Researcher: How does a binder cover exposed phenylalanines and leucines while accommodating the charged side chains around them? That is the problem at this mostly helical site on an archaeal transcriptional regulator of the PadR-like family.

The target is: MVELLKCTNKKGKKLGLITIYIFHTLKKKPKSGYEILSEIRQKCGNEWSPSKGTIYPLLKQLEQEQLIRIKNVGPRSKNIFELSPKGRRLLLSMCKEKKELKERFSYFRNLFADILGQEKMDIFNLILEIKETSITKSKKGEVKRILQNCLSKLKKIE

The starting minibinder is: GEREKALLEAILEYIDEIEEPAEEGEFDGEDIFEFLADFLAFVYFLFGDPEIKELLNYAQAAIEDSDNLAEIIKEVAEKLKEFAEERLEEQ

Backbone model:
């Protein structure tokens, strides 16, 4: 299934990308079929635009497979779709883990260290760690004060 | 110089390697964007160029208002590629 969604020919690639797009956009927030269609048309431009006759049968098929579901069911409301728990698990299974991305680019870290020297790379890696640590803390005022003090001390170095 | 040329060529190679996973959907787009944003910060750390800082700010703002991470990643990667290529031509 995942490999079929990555079909490389232009016709198959666009159909597979539409399914992947639907999963990703519903991961962000629930949306109506009209909102999804409008977004795809805007992003694809005029070269290829899906029709209602393409999108709505696809949404119905994905619902029948329990990969998406209708969140709101009212006569006055458009069908608002959301990604189901099954759909979330499928989307996650299609993606490689973040650590594999890090491993894929480990060659470049060595390359940059060879070009720049390890000391400069160590400083940048520390800056990244400070950033990652700071954004996890809830006490933003204390974080800001600590960082301002650090910056003041750094400015005094020769 | 030789070091700057090697650095710019490594930057171009890195960008090429980031674009492939973004187009193929191998990784979560948010993970790819995080890697790209960290790399923009790295390039800014190296060169201090306001153009790179503006590109990072643009990327972060565009993410908030866009549902298509792949297009944003592609646009940002192309602009960073242009930055590196222009500097290489000055060598």
């Amino acid at each position: 299934m995942v490999e079929l969604l990555k079909c490389t020919n232009k016709k198959g690639k666009k159909l597979g990308l539409i399914t992947i797009y639907i999963f990703h956009t519903l991961k962000k927030k629930p949306k109506s079929g009209y909102e999804i269609l409008s977004e795809i048309r805007q992003k694809c431009g005029n070269e290829w635009s899906p029709s209602k006759g393409t999108i709505y049968p696809l949404l119905k098929q994905l619902e029948q497979e329990q990969l998406i579901r209708i969140k709101n069911v009212g006569p006055r409301s458009k069908n608002i779709f959301e990604l189901s728990p099954k759909g979330r698990r499928l989307l996650l299974s299609m993606c490689k883990e973040k650590k594999e991305l890090k491993e894929r680019f480990s060659y470049f870290r060595n390359l940059f260290a060879d070009i720049l020297g390890q000391e400069k790379m160590d400083i940048f890696n520390l800056i990244l760690e400070i950033k990652e640590t700071s954004i996890t803390k809830s006490k933003k005022g204390e974080v800001k004060r600590i960082l301002q003090n650090c910056l003041s001390k750094l400015k005094k170095i020769e | 110089g030789e070091r700057e040329k090697a650095l710019l060529e490594a930057i171009l190679e890195y960008i090429d390697e980031i674009e492939e996973p973004a187009e193929e959907g191998e990784f979560d787009g948010e993970d790819i964007f995080e890697f790209l944003a960290d790399f923009l910060a790295f390039v800014y750390f190296l060169f201090g160029d306001p153009e790179i800082k503006e590109l990072l700010n643009y990327a972060q703002a565009a993410i908030e208002d866009s549902d298509n991470l792949a297009e944003i990643i592609k646009e940002v990667a192309e602009k960073l590629k242009e930055f590196a290529e222009e500097r290489l031509e000055e060598q």

Modeller: Every structure here is computed, and each effect reflects a prediction model's rating of the interface, not a measurement. The binder meets the site with two helices and their connecting loop. Each design mutates the incumbent, the best binder so far.

Researcher: What does Phe27 to Trp do in that loop?

Modeller: Predicted binding is far weaker. Phe27 rests against the target's Lys96, Glu100 and Leu101, whereas the Trp design has no reliable placement. The larger ring may not fit.

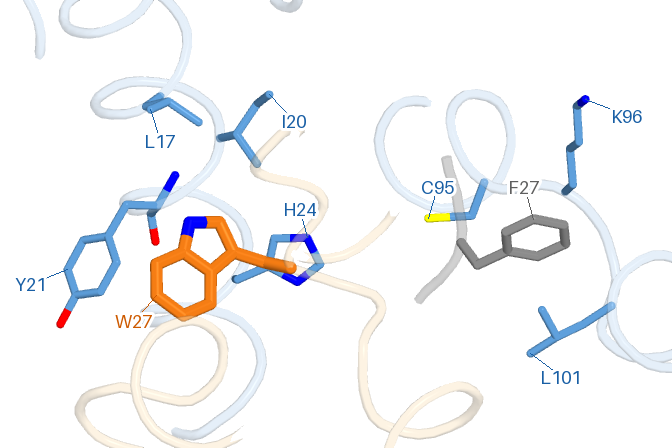
Phe27 to Trp, overlaid on the earlier pose, with the old side chain gray, the new one orange and target residues, including Lys96 and Leu101, blue. In every panel, a dashed line is a polar contact in that particular model; the text follows the consensus of the predictions, so the two can differ.

Researcher: And Ala10 to Asn, in the first helix?

Modeller: It makes predicted binding much weaker. Ala10 sits against target Leu111 and Phe112, and with Asn the complex becomes uncertain. A larger, polar amide probably suits this greasy spot poorly.

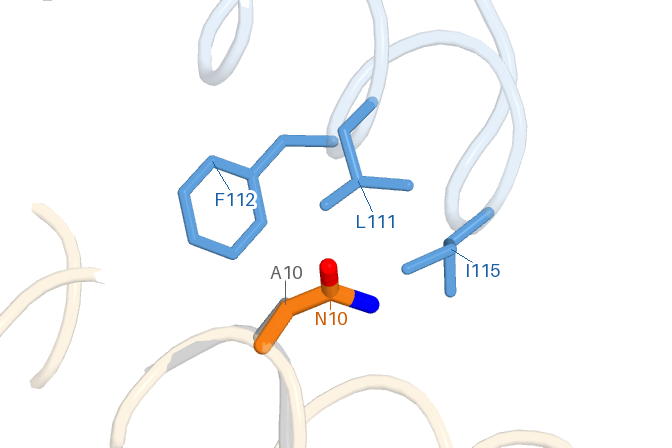
Ala10 to Asn, overlaid near target Leu111, Phe112 and Ile115.

Researcher: Glu17 to Ser, further along?

Modeller: Binding is predicted to be far weaker, with no dependable pose. Although charged, Glu17 lies against target Phe105 and Phe108. Its methylene groups may provide a cover that short serine cannot.

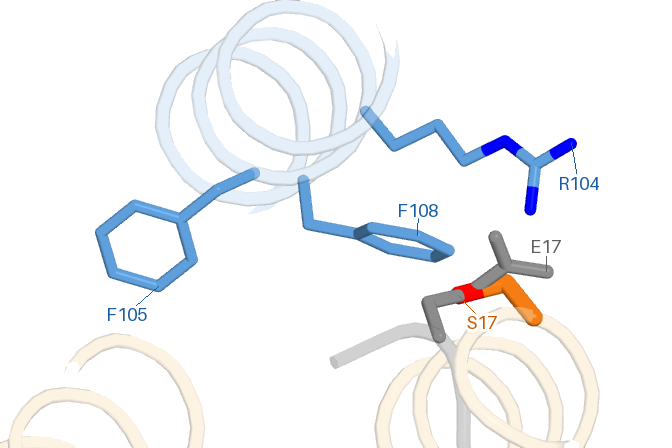
Glu17 to Ser beside target Arg104, Phe105 and Phe108.

Researcher: What about Glu13 to Tyr with Asn68 to Trp?

Modeller: The pair gives much weaker predicted binding. Glu13, in the first helix, touches target Phe108, while Asn68, in a loop, has no consistent partner. The design cannot be placed with confidence, and neither mutation can be singled out.

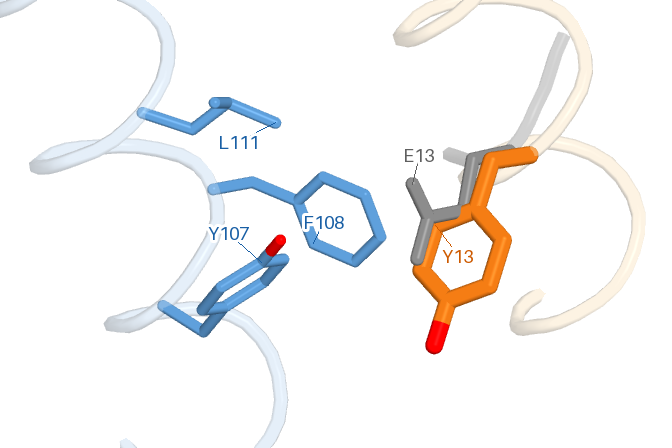
Glu13 to Tyr, overlaid near target Tyr107, Phe108 and Leu111.

Researcher: Ala6 to Arg with Asp28 to Ser?

Modeller: Predicted binding is stronger, and this becomes the incumbent. In the first helix, Arg6 keeps alanine's contact with target Ile115 and adds a salt bridge to Asp114. In the loop, Ser28 gives up a bridge to target Lys27 and only grazes Cys95. The new charge pair plausibly outweighs the lost one, but either mutation could be responsible.

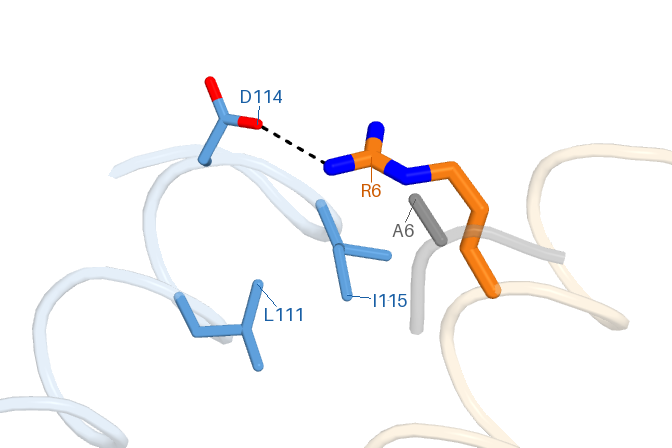
Ala6 to Arg beside target Leu111, Asp114 and Ile115.

Researcher: How does Glu24 to Asp fare?

Modeller: Predicted binding is essentially unchanged, so Glu stays. Late in the first helix, it only brushes the target's first three residues, and Asp finds no lasting contact. There seems little to lose.

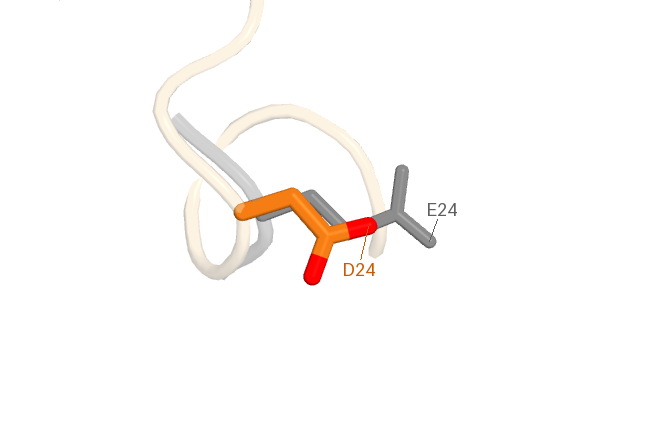
Glu24 to Asp, superimposed, with no target residue near enough to draw.

Researcher: Ala41 to Leu, in the second helix?

Modeller: This gives stronger predicted binding and is carried forward. Alanine scarcely reaches target Phe124, while leucine packs against it, probably burying more of the ring. The binder's Phe27 also gains contact with target Glu97.

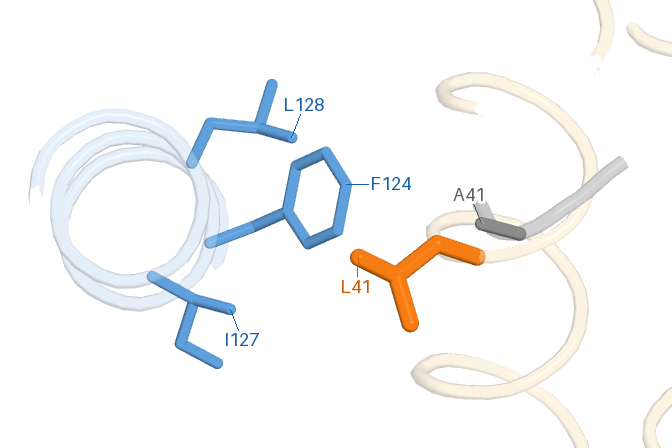
Ala41 to Leu beside target Phe124, Ile127 and Leu128.

Researcher: Glu34 to Asp, in the same helix?

Modeller: Predicted binding holds about level, and the incumbent stays. Both acids pair with target Lys98. The shorter one no longer sits close to the like charge of target Glu132, but that brings no evident benefit.

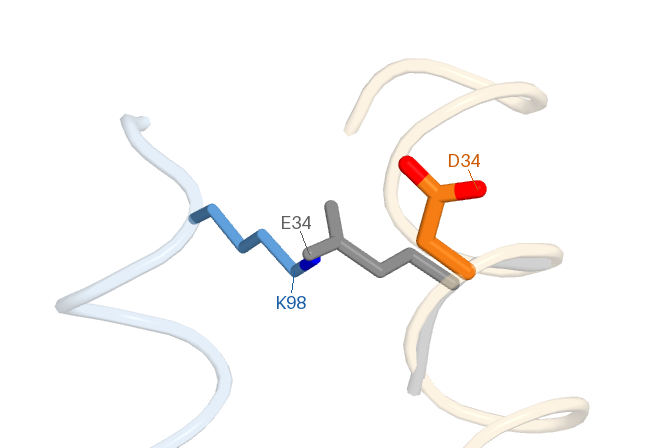
Glu34 to Asp beside target Lys98.

Researcher: What follows from Ile32 to Leu with Phe45 to Asn?

Modeller: Weaker predicted binding. Both lie in the second helix, where Leu32 preserves the contact with target Leu101. Phe45 spans target Lys120, Ile123, Phe124 and Ile127, but Asn just skims Phe124. That lost cover is the likelier cause, though the binder's Glu17 and Glu20 also lose salt bridges to target Arg104.

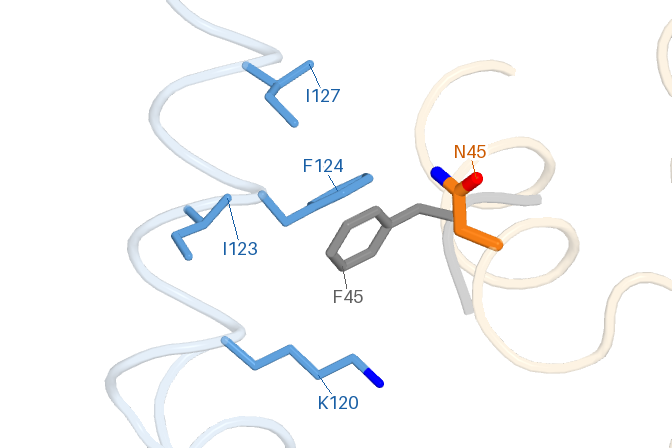
Phe45 to Asn among target Lys120, Ile123, Phe124 and Ile127.

Researcher: Glu26 to Tyr with Asp38 to Asn?

Modeller: There is little change in predicted binding, so neither is kept. In the loop, Tyr26 trades salt bridges with target Lys96 and Arg104 for packing against Ile20 and Lys96, retaining the backbone hydrogen bond to Lys96. In the second helix, Asn38 still touches target Leu128 and swaps a bridge to Lys131 for a hydrogen bond. These exchanges may balance.

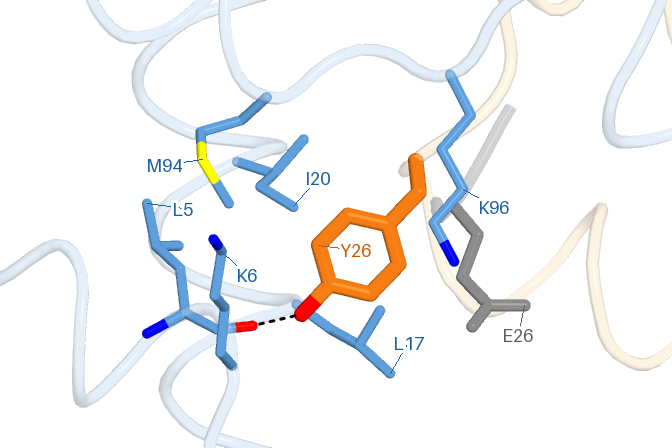
Glu26 to Tyr, superimposed near target Ile20, Met94 and Lys96.

Researcher: Glu13 to Met with Asp67 to Leu?

Modeller: Predicted binding is about the same, and the incumbent stands. Met13 lies against target Phe108 as glutamate does, suggesting that charge is dispensable there. Loop residue 67 goes from grazing target Lys28 to leaning on Glu39 and Lys43, without a net gain for the pair.

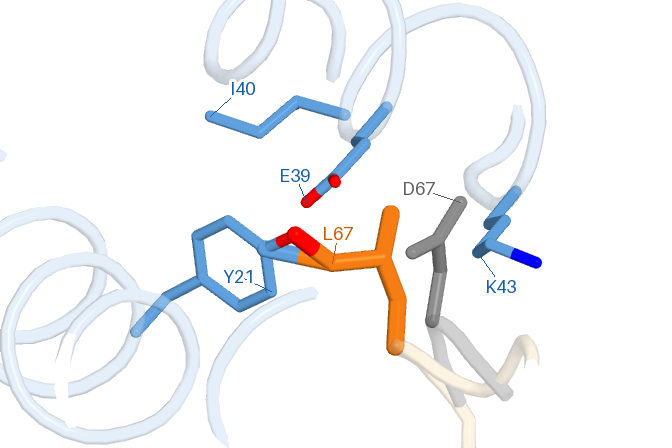
Asp67 to Leu, superimposed near target Tyr21, Glu39, Ile40 and Lys43.

Researcher: Asp31 to Phe with Phe33 to Leu, early in the second helix?

Modeller: Together they leave predicted binding far weaker, with no trustworthy pose. Asp31 contacts target Lys98, while Phe33 has no regular target partner. A bulky ring might crowd the lysine, or losing Phe33 might disturb the binder's fold, but the contacts cannot settle it.

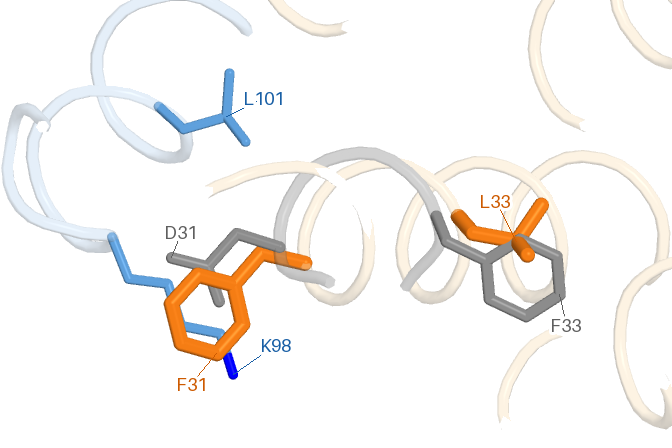
Asp31 to Phe and Phe33 to Leu, overlaid near target Lys98 and Leu101.

Researcher: Tyr14 to Lys with Ile18 to Leu?

Modeller: Much weaker binding is predicted. From the first helix, Tyr14 meets target Phe105 and Phe108, and Ile18 also meets Phe105. The new design has no convincing placement. Putting a charge among those rings is a plausible cause, although the altered branching at 18 may contribute.

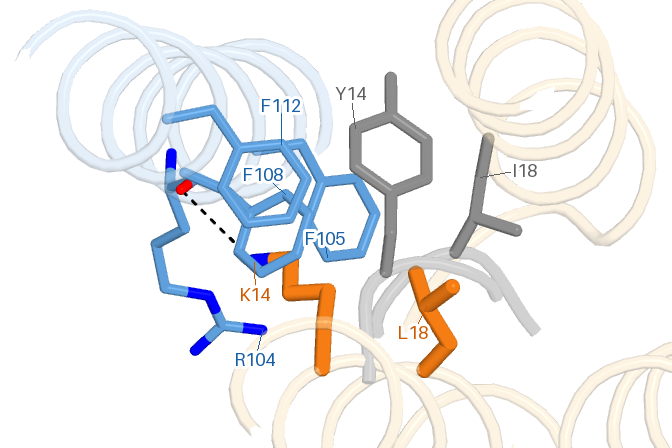
Tyr14 to Lys and Ile18 to Leu near target Phe105, Phe108 and Phe112.

Researcher: And Tyr14 to Phe with Phe35 to Tyr?

Modeller: Predicted binding comes out far weaker. Phe14 keeps both aromatic partners. In the second helix, Tyr35 retains target Leu101 and Phe105 but loses Lys102, and the binder's Glu20 and Pro21 lose target Arg104. Burying a hydroxyl at 35 or removing one at 14 could be costly, but these modest contact changes hardly explain so large an effect.

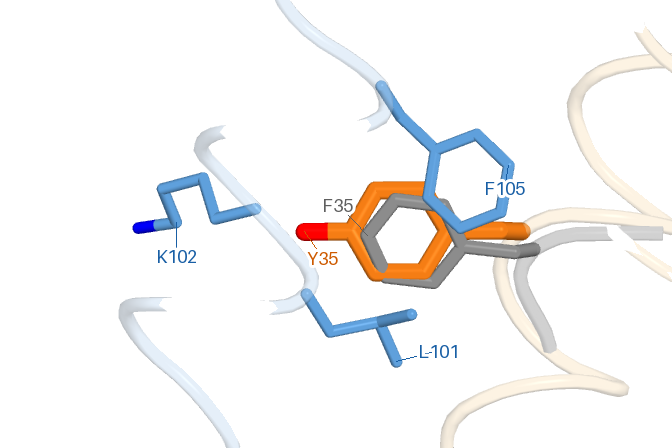
Phe35 to Tyr, superimposed near target Leu101, Lys102 and Phe105.

Researcher: What does Pro21 to Val do in the first helix?

Modeller: It makes predicted binding stronger and joins the incumbent. Proline touches only target Arg104, whereas valine also reaches Leu101 and Phe105. The binder's Glu24 takes over from Glu26 in bridging to Arg104, while its Ile32 loses target Leu101. Valine probably fills this hydrophobic patch better, and restoring a backbone NH may steady the helix.

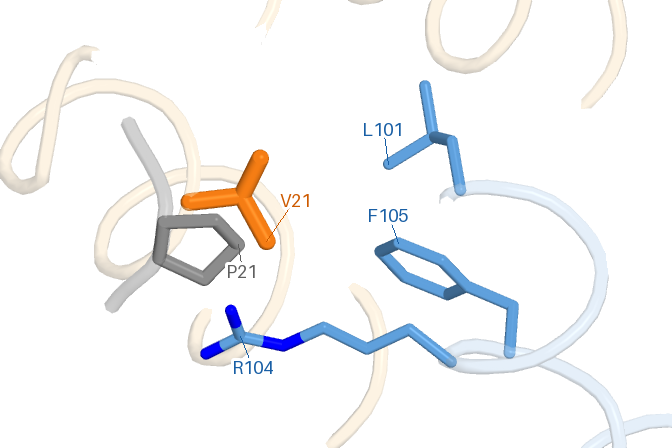
Pro21 to Val beside target Leu101, Arg104 and Phe105.

Researcher: Glu24 to Phe with Leu46 to Lys?

Modeller: Here predicted binding is weaker. Phe24 forfeits the bridge to target Arg104 and finds no stable replacement. Lys46, in the second helix, still touches target Leu116 but brings a positive charge near Lys120. Either electrostatic change could account for the loss.

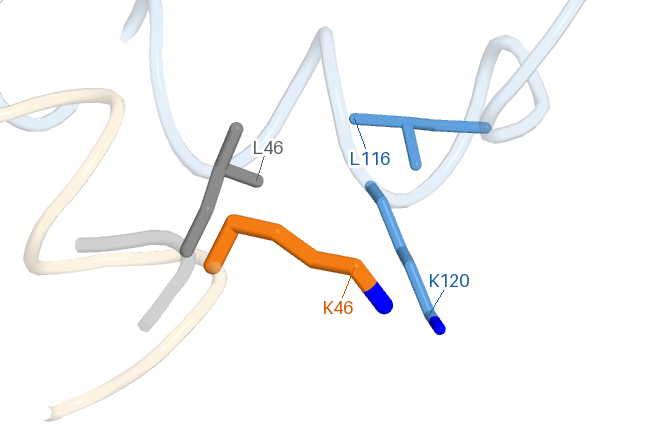
Leu46 to Lys beside target Leu116 and Lys120.

Researcher: How does Glu24 to Asp fare on the present incumbent?

Modeller: Predicted binding barely moves, and Glu remains. This time both acids form a salt bridge with target Arg104, so either length appears to serve.

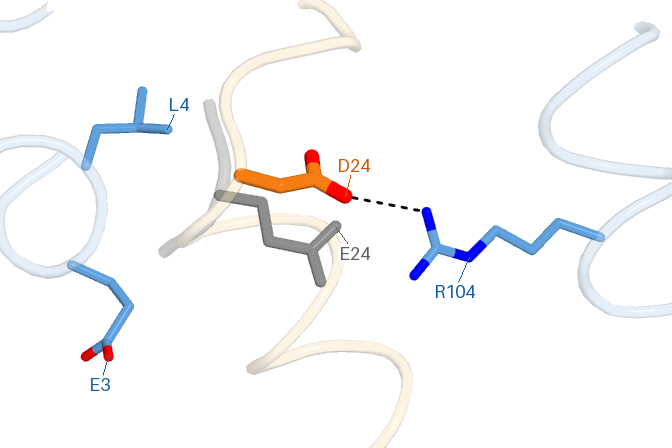
Glu24 to Asp near target Glu3, Leu4 and Arg104.

Researcher: Val21 to Leu with Phe42 to Trp?

Modeller: That design has far weaker predicted binding. Leu21 keeps target Arg104 and Phe105 but loses Leu101. In the second helix, Trp42 keeps phenylalanine's target partners, Phe112, Leu116, Met121 and Phe124, yet the binder's Leu41 comes away from Phe124. Extra bulk at either position may disrupt the close fit.

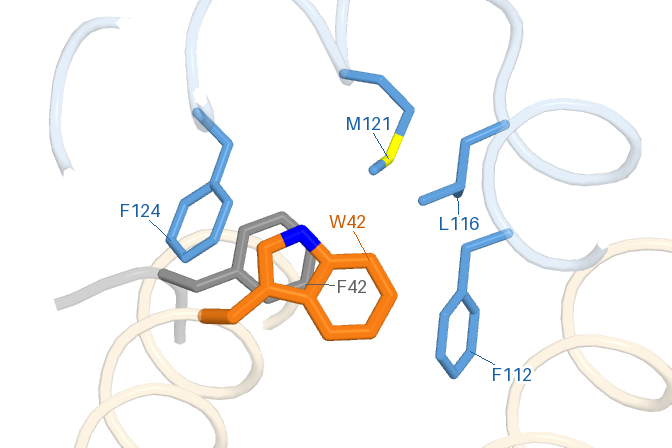
Phe42 to Trp among target Phe112, Leu116, Met121 and Phe124.

Researcher: Which design is best overall?

Modeller: The one combining Ala6 to Arg, Asp28 to Ser, Ala41 to Leu and Pro21 to Val. Its predicted binding is far stronger than the starting design's, and its interface is modelled with confidence.

Its sequence is: GEREKRLLEAILEYIDEIEEVAEEGEFSGEDIFEFLADFLLFVYFLFGDPEIKELLNYAQAAIEDSDNLAEIIKEVAEKLKEFAEERLEEQ

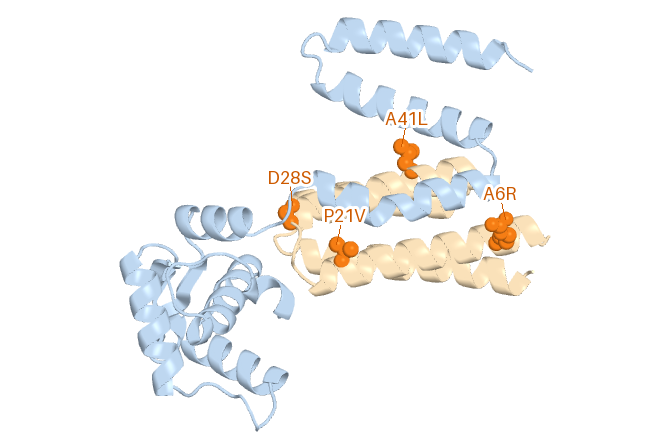
The final complex, with the target pale blue, the binder pale orange and side chains that differ from the start as orange spheres.

Researcher: So what does this target want from a binder?

Modeller: The predictions favor a closely fitted hydrophobic face. On the binder's first helix, that means small Ala10 against target Leu111 and Phe112, with aromatic Tyr14, long Glu17 and branched Ile18 over the patch formed by target Phe105 and Phe108. Compact Val21 and the rings of Phe27 and Phe35 gather around target Leu101. On the second helix, nonpolar Leu41, Phe42 and Phe45 cover target Phe124, and Leu46 meets target Leu116.

At the rim, the favored design has complementary charges: Arg6 for target Asp114, and acids for target Arg104 and Lys98. There is latitude here, since Asp serves about as well as Glu at binder positions 24 and 34.

The predictions argue against Asn at binder position 10, Ser at 17 and Trp at 27. Less certainly, because the mutations come in pairs, they disfavor more polar side chains at 14, 35 and 45, a positive charge at 46, and anything bulkier than Val at 21 or Phe at 42. They favor added hydrophobic bulk where a side chain falls short of the target, and caution where it already fits.